Side-chain swaps in a nanobody against a macro domain protein

The surface this nanobody covers is a partly hydrophobic helical face with charged residues at its rim, next to an exposed strand edge and another helix. It belongs to a macro domain-containing protein from a marine sediment metagenome.

Target sequence: MREVKGNIWDFYDRGGWITIPTNGSTRNDGKAVMGRGLALQANQRFKGFAGGLGHFLKDHGNVSHVNYIYRAITFPVKHHWMDIADINLIEVSALTLPGILDRVELKEIYMVRVGCGNGKLDWKDVKPILEKYLDDRFIIVDKKGEEK

Starting nanobody: QVQLQESGGGLVQPGGSLRLSCAASGFTSSIIAVGWFRQAPGKEREFVAASSIRRGTTNYADSVKGRFTISTDNAKNTVYLQMNSLNSGDTAVYYCAAIAFEDLSDTTLSLSLYWGQGTQVTVSS

The predicted pose of the binder on its target:
Amino acid sequence: MREVKGNIWDFYDRGGWITIPTNGSTRNDGKAVMGRGLALQANQRFKGFAGGLGHFLKDHGNVSHVNYIYRAITFPVKHHWMDIADINLIEVSALTLPGILDRVELKEIYMVRVGCGNGKLDWKDVKPILEKYLDDRFIIVDKKGEEK
Amino acid sequence: QVQLQESGGGLVQPGGSLRLSCAASGFTSSIIAVGWFRQAPGKEREFVAASSIRRGTTNYADSVKGRFTISTDNAKNTVYLQMNSLNSGDTAVYYCAAIAFEDLSDTTLSLSLYWGQGTQVTVSS
């Protein structure tokens, strides 16, 4: 697992794949709740993303989903949007992620410090968990002073 | 039909042991992770243990570390939870879970989360 500084969208705009931290909750209209942080930014960029994720959550549960058009993989960090991030859910998501990359034959992916922004976890607690499962195909992007 | 069937629950005294089994059937795509969760009355379902299938990497909730062991028998498509040194806090319905690939389309690939029906474990003096 590697770490870099920057804005994850700069890596994405150069053709990179990204993970998007998500929660397991849906609105009354069936759309996924994507109201803050990278999830909000992704929903603004990717037309119909919250609607598609809402259908996925209903049919498949709170697990990762690959979209080849958007070059994105969802990474569940919460069971409900009102919760703090769930460290055990992050560990399960991290446990499954290398197998997803193997299946899609992806050689690198960019991700934020999952669960540490609006999720309220400390990176010192999350990093060891990710390092247990994630290899050098995974690049953690540390935000360089941007406001959340 | 994809199915997870738990067995091996029951009544046990404090300090006792119990082994849960979960038989998996009907999966057409690869299972990549398996696990155990539990739900005590009036509480939310909580994580107990998980294992990746190919790498065999395990994870345990802090409350069960050193007492519980997750294992698999791939020839039988079966997941086990060995529970030792049981205490009253371990009383719950135990659920088997599996995460597998779902064939969706040429533009999407998904995981799917499957649940068993649950088996009751009661630790009582």

All structures and binding changes here are computed predictions that no experiment has checked. Numbering runs sequentially along each chain, without an antibody scheme.

At the start, the binder's CDR3 formed backbone hydrogen bonds with target His60, Ser64, Val66 and Tyr68, and set its Leu111 among target Val63, Thr96 and Ile100. CDR1, CDR2 and the framework met the helical face from target Asn88 to Asp102. Each trial was built on the incumbent, the best design up to that point.

1. The binder bearing p.Ile32Phe + p.Asp103Glu + p.Leu113Ile was predicted to stick better than the starting design. In CDR1, position 32 moved from target Thr96 to Gly99, where the lack of a side chain may leave room for a ring. In CDR3, Glu103 kept the salt bridge to target Arg103, while Ile113 stayed on target Val63 but lost the backbone bond to target His60. Framework contacts also shifted, with binder Phe37 reaching target Val92. No single swap can be credited, and all three were carried forward.

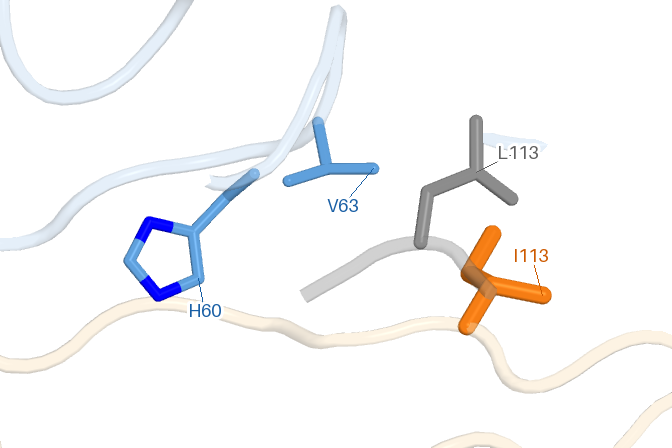
The p.Leu113Ile swap, with the old side chain in gray, the new one in orange, and target His60 and Val63 in blue. Each close-up shows one of several predicted models, with close polar atoms joined by dashes; only those that persist from model to model count as bonds in the text.

2. Predicted binding by the p.Leu104Arg + p.Ile113Ala variant fell far behind that of the incumbent. Binder Leu104 had rested against target Phe56 and His60, and binder Ile113 against target Val63. The variant could not be placed reliably, so blaming the lost hydrophobic surface or the added charge in CDR3 is only an inference.

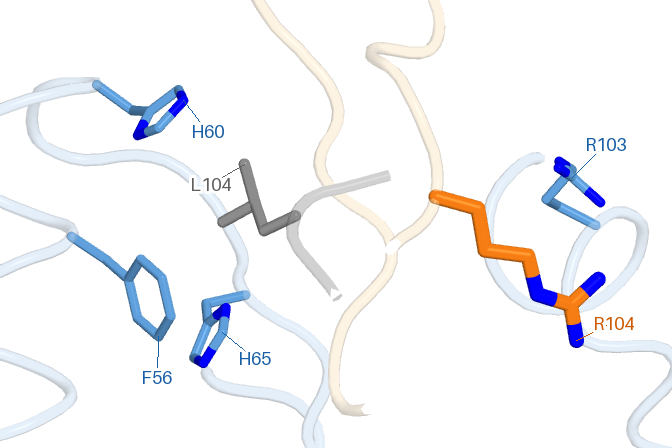
The p.Leu104Arg swap, laid onto the earlier design's pose near target Phe56, His60, His65 and Arg103.

3. For p.Asn59Leu + p.Thr107Leu + p.Thr108Val, the computed result was far weaker binding. In CDR2, Asn59 had touched target Tyr133. In CDR3, Thr107 had paired with the backbone of target Tyr68, and Thr108 had lain against target Phe56, His65 and Asn67. Each swap made a polar side chain hydrophobic, but no trustworthy pose emerged to show which mattered.

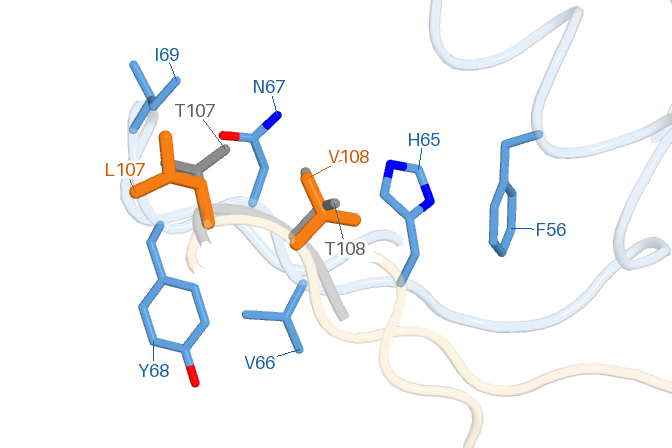
The p.Thr107Leu + p.Thr108Val swaps beside target Phe56 and His65 through Ile69.

4. With p.Ile31Thr + p.Asp106Pro, the binder was predicted to hold the target better than the incumbent did. Position 31 in CDR1 had no lasting contact in either form, and position 106 in CDR3 only grazed target Tyr68, so the contacts do not explain the gain. Proline may have stiffened the loop just before its pairing with the target strand. Both swaps were kept.

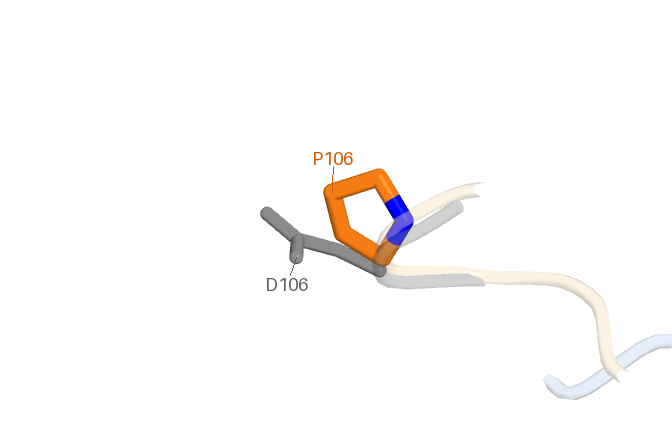
The p.Asp106Pro swap, with no target residue close enough to be drawn.

5. Modelled binding by the p.Ala50Gly + p.Leu104Ile variant resembled that of the incumbent. Removing the methyl group at position 50 in CDR2 ended its contact with target Leu95, while binder Ile104 met target Phe56 and His60 as leucine had. The lost contact was apparently minor, unless the swaps offset each other. Neither was kept.

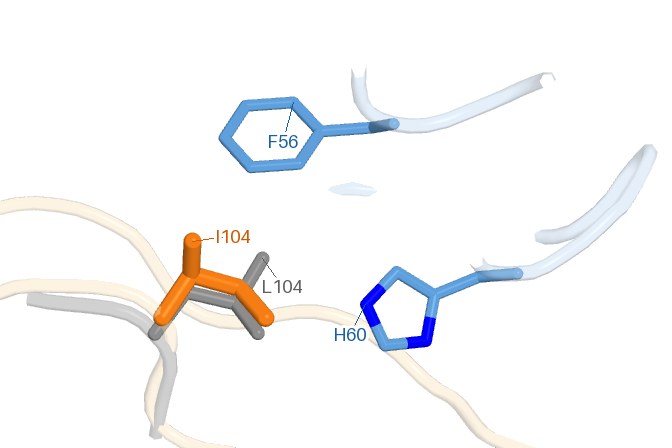
The p.Leu104Ile swap next to target Phe56 and His60.

6. The computation for p.Asn59Val + p.Leu104Tyr gave much weaker binding. Binder position 59 left target Leu95 and Tyr133 for Glu91. Binder Tyr104 gave up target Phe56, lay against target His60 and His65, and hydrogen-bonded to target Asp59. Framework contacts were rearranged too, suggesting a shift in seating that the new hydrogen bond could not make up for.

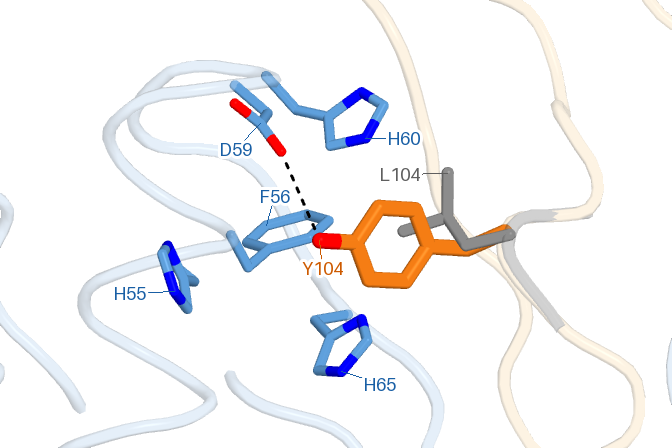
The p.Leu104Tyr swap among target His55, Phe56, Asp59, His60 and His65.

7. The binder carrying p.Leu104Ile + p.Ser110Pro + p.Leu111Phe was predicted to stick far worse than the incumbent. Binder Phe111 occupied leucine's hydrophobic site but lost the backbone bond to target Ser64, and binder Pro110 lacked serine's hydrogen bond to target His65. The salt bridge to target Arg103 also disappeared. Since p.Leu104Ile had been tolerated in trial 5, distortion around binder positions 110 and 111 is the likelier cause.

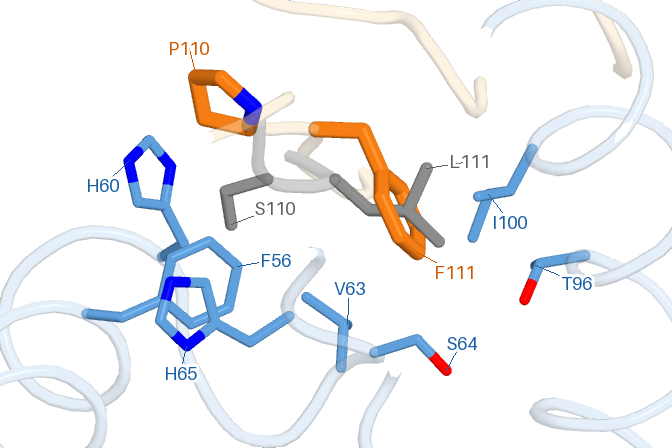
The p.Ser110Pro + p.Leu111Phe swaps with target residues including His60, Val63, Ser64, His65, Thr96 and Ile100.

8. Predicted binding by the p.Leu104Pro + p.Thr108Leu variant was close to that of the incumbent, which stayed. Binder Pro104 let go of target Phe56 and His60, and position 108 kept target Asn67 but lost Phe56. Contact with that target ring seems to have been dispensable, though binder Leu109 newly touched target Tyr68 and may have compensated.

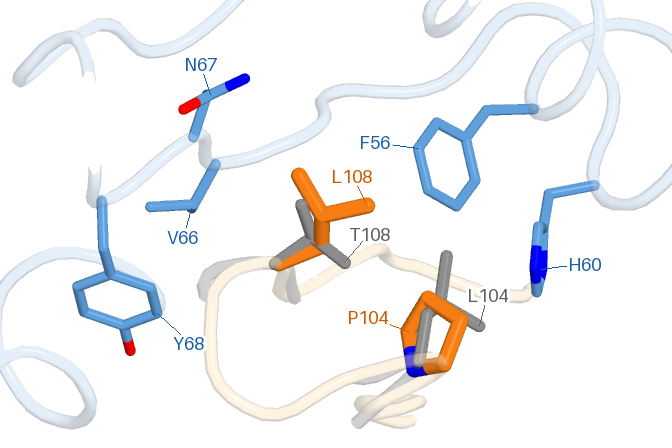
The p.Leu104Pro + p.Thr108Leu swaps near target Phe56, His60, Val66, Asn67 and Tyr68.

9. For p.Thr107Ile + p.Ser110Asn + p.Leu111Asn, computed binding was far weaker. Binder Thr107 had touched target Ile69, binder Ser110 had hydrogen-bonded to target His65, and binder Leu111 had sat among target Val63, Thr96 and Ile100. A polar amide is a plausible misfit in that last site, but the variant's pose was too uncertain to confirm it.

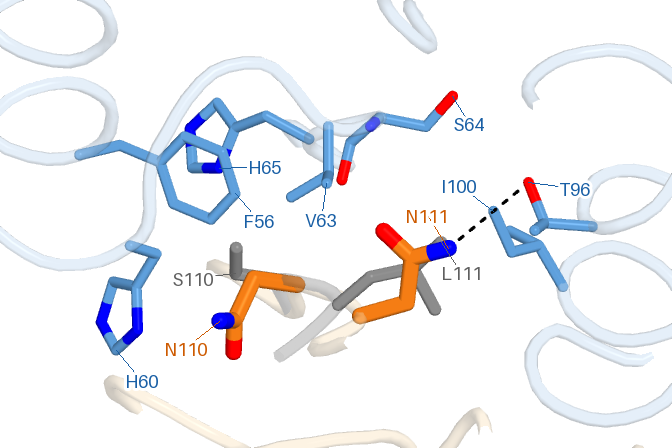
The p.Ser110Asn + p.Leu111Asn swaps with target residues including Val63, Ser64, His65, Thr96 and Ile100.

10. The binder bearing p.Leu104Met was expected to stick about as well as the incumbent. Methionine, also hydrophobic but more flexible, stayed against target His60 and came off target Phe56. This again suggested that binder position 104 need not reach that ring. Leucine was retained.

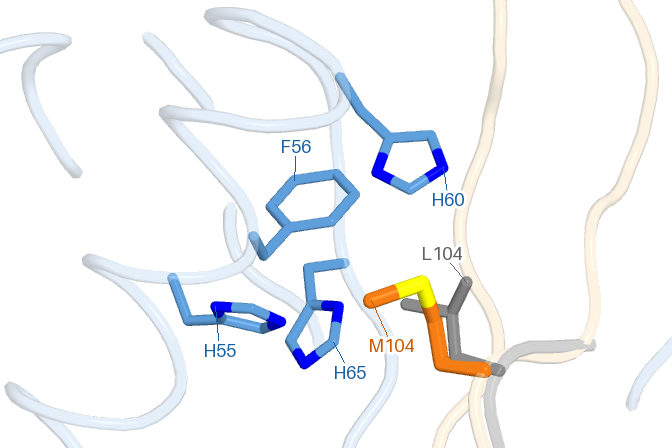
The p.Leu104Met swap beside target His55, Phe56, His60 and His65.

11. Predicted binding by the p.Ala33Ile variant far surpassed that of the incumbent. Alanine at this CDR1 position had made no consistent contact, whereas isoleucine reached target Leu95 and Thr96, probably filling a gap over the helix with nonpolar surface. Nearby, binder Phe32 gained target Thr96, and binder Arg55 gained contact with target Pro98 and a salt bridge to target Asp135. As the only change, this swap earned the credit and was carried forward.

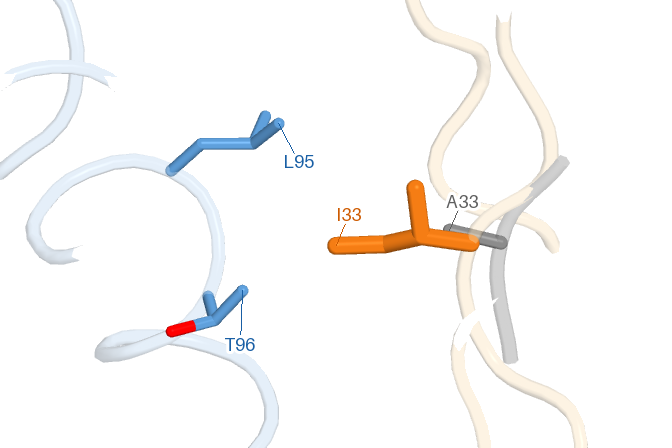
The p.Ala33Ile swap with target Leu95 and Thr96.

12. The computed result for p.Ile33Tyr + p.Leu104Tyr + p.Leu111His was much weaker binding. Binder Tyr33 still met target Leu95 and Thr96, adding a hydrogen bond to the former's backbone, but binder Tyr104 left target Phe56 and His60. Binder His111 lost target Thr96 and Ile100 along with the backbone bond to Ser64. A polar ring probably suits that site poorly, although its share of the loss was not isolated.

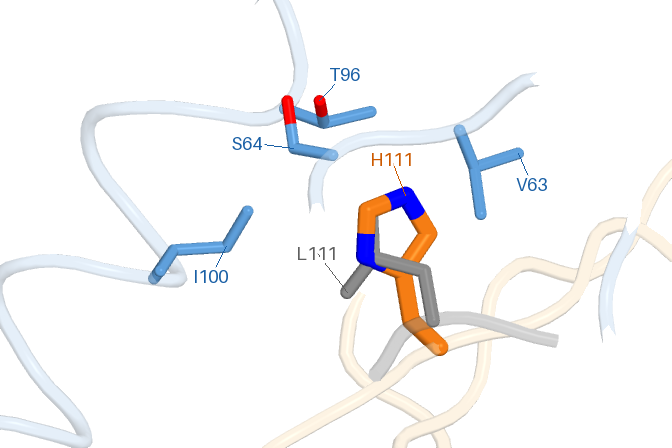
The p.Leu111His swap among target Val63, Ser64, Thr96 and Ile100.

13. With p.Ile33Ser + p.Glu102Ile + p.Leu111Trp, the binder was predicted to hold on far worse than the incumbent. The small Ser33 no longer reached target Leu95 and Thr96, and position 102 in CDR3 lost target His60. Binder Trp111 kept leucine's hydrophobic neighbours but, like the other rings tried there, lost the backbone bond to target Ser64. Too little bulk at one site and too much at another may both have contributed.

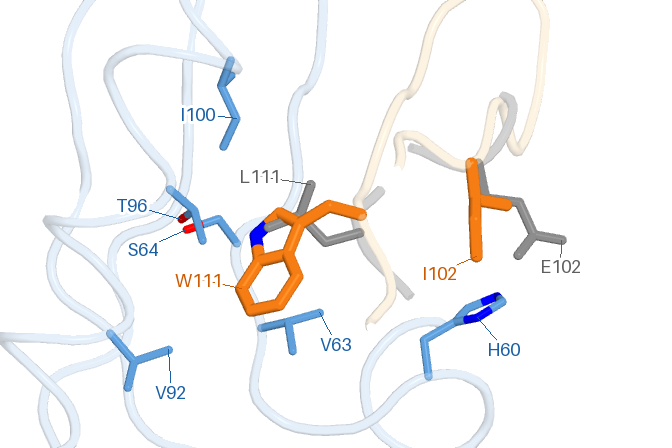
The p.Glu102Ile + p.Leu111Trp swaps near target His60, Val63, Ser64, Val92, Thr96 and Ile100.

14. Modelled binding by the p.Phe32Thr + p.Leu109Thr variant trailed that of the incumbent. Binder Thr32 lost the ring's contacts with target Thr96 and Gly99, while binder Thr109 preserved the hydrogen bonds to target His65 and Val66. That points toward position 32, though threonine at 109 also offers target Val66 less hydrophobic surface.

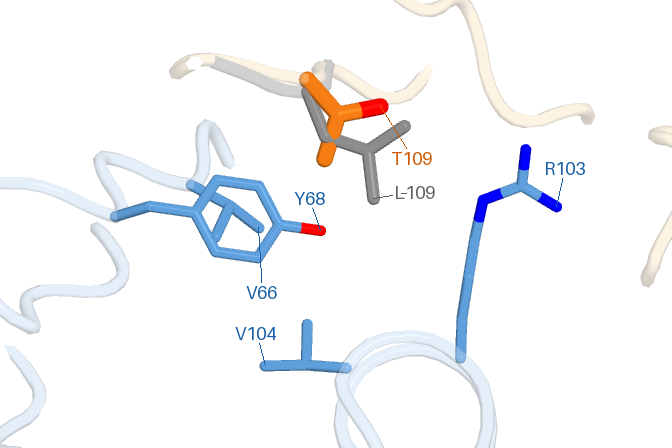
The p.Leu109Thr swap beside target Val66, Tyr68, Arg103 and Val104.

15. For p.Ile33Tyr alone, the computation gave weaker binding. Tyrosine kept target Leu95 but lost Thr96, and binder Arg55 parted from target Pro98 and Asp135. The ring was probably too large for the space that isoleucine filled. The drop was milder than in trial 12, implying that the other swaps there had added to the damage.

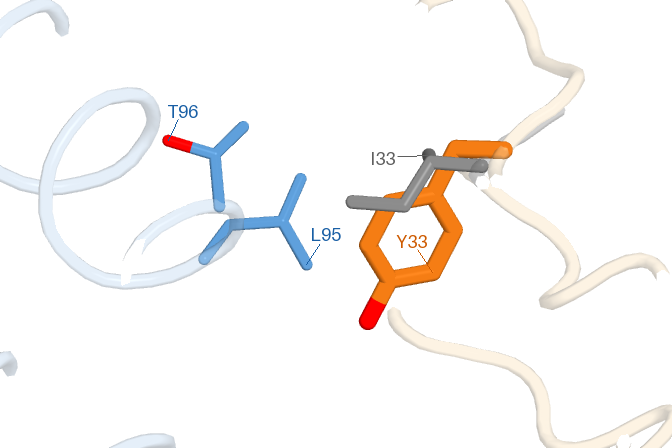
The p.Ile33Tyr swap with target Leu95 and Thr96.

16. The binder bearing p.Ile99Phe was predicted to stick about as well as the incumbent. At the base of CDR3, phenylalanine kept target Thr96 and also reached target Val92. There seemed to be room for a ring but no clear reward for it, so isoleucine stayed.

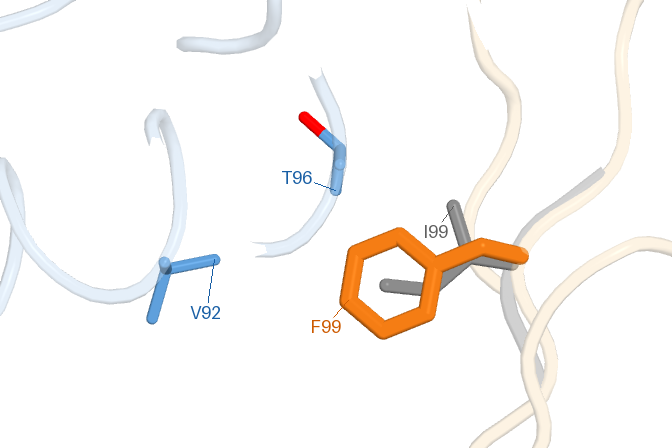
The p.Ile99Phe swap next to target Val92 and Thr96.

17. Predicted binding by the p.Leu104Asp variant roughly matched that of the incumbent. Aspartate still touched target Phe56 and His60 and added a hydrogen bond to the histidine. Binder position 104 apparently did not require a hydrophobic residue, but the swap was not kept.

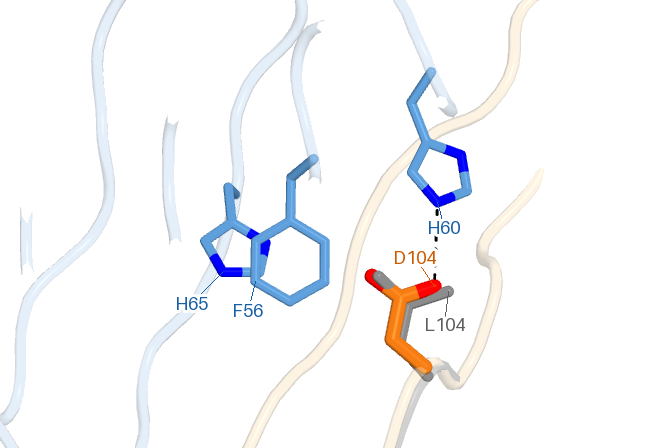
The p.Leu104Asp swap near target Phe56, His60 and His65.

18. For p.Thr108Leu, computed binding was essentially unaltered. Leucine kept target Phe56 and traded target His65 for Asn67, while the backbone of binder Leu109 lost its hydrogen bond to target His65. Threonine's hydroxyl therefore seemed unnecessary here. The incumbent was unchanged.

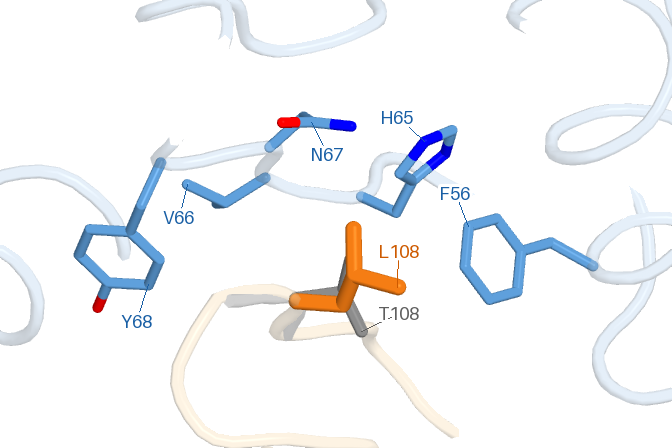
The p.Thr108Leu swap beside target Phe56 and His65 through Tyr68.

The best design overall came from trial 11 and was predicted to bind far better than the start. It carried p.Ile31Thr + p.Ile32Phe + p.Ala33Ile + p.Asp103Glu + p.Asp106Pro + p.Leu113Ile.

Final nanobody: QVQLQESGGGLVQPGGSLRLSCAASGFTSSTFIVGWFRQAPGKEREFVAASSIRRGTTNYADSVKGRFTISTDNAKNTVYLQMNSLNSGDTAVYYCAAIAFEELSPTTLSLSIYWGQGTQVTVSS

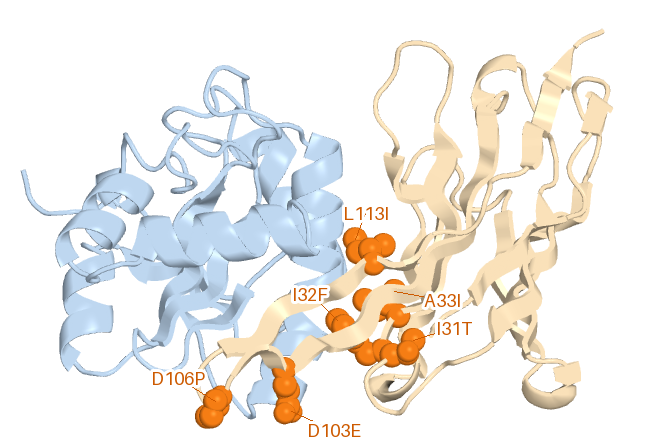
The whole final complex, with the target in pale blue, the binder in pale orange, and side chains that differ from the start as orange spheres.

On this target's helical face, the predictions favor hydrophobic side chains of fitting size. The clearest case was binder position 33, where isoleucine over target Leu95 and Thr96 beat both the smaller alanine and the larger tyrosine. Phenylalanine at binder position 32, over target Gly99, also looked useful, though it was never tested alone. At the charged rim, the best model paired binder Arg55 with target Asp102 and Asp135, and binder Glu103 with target Arg103.

Along the strand edge, the predictions favor keeping binder positions 107, 109 and 111 backbone-bonded to target Tyr68, Val66 and Ser64, with leucine at 111. Every variant with a ring or an amide there fared far worse, always alongside other swaps. Proline at binder position 106 and isoleucine at 113 belonged to favored combinations, without individual proof.

Binder positions 99, 104 and 108 accepted some changes with no predicted gain. Arginine or tyrosine at 104, alanine at 113, and replacements of binder Asn59 or Ser110 appeared only in strongly disfavored combinations, so they are best avoided until tested separately.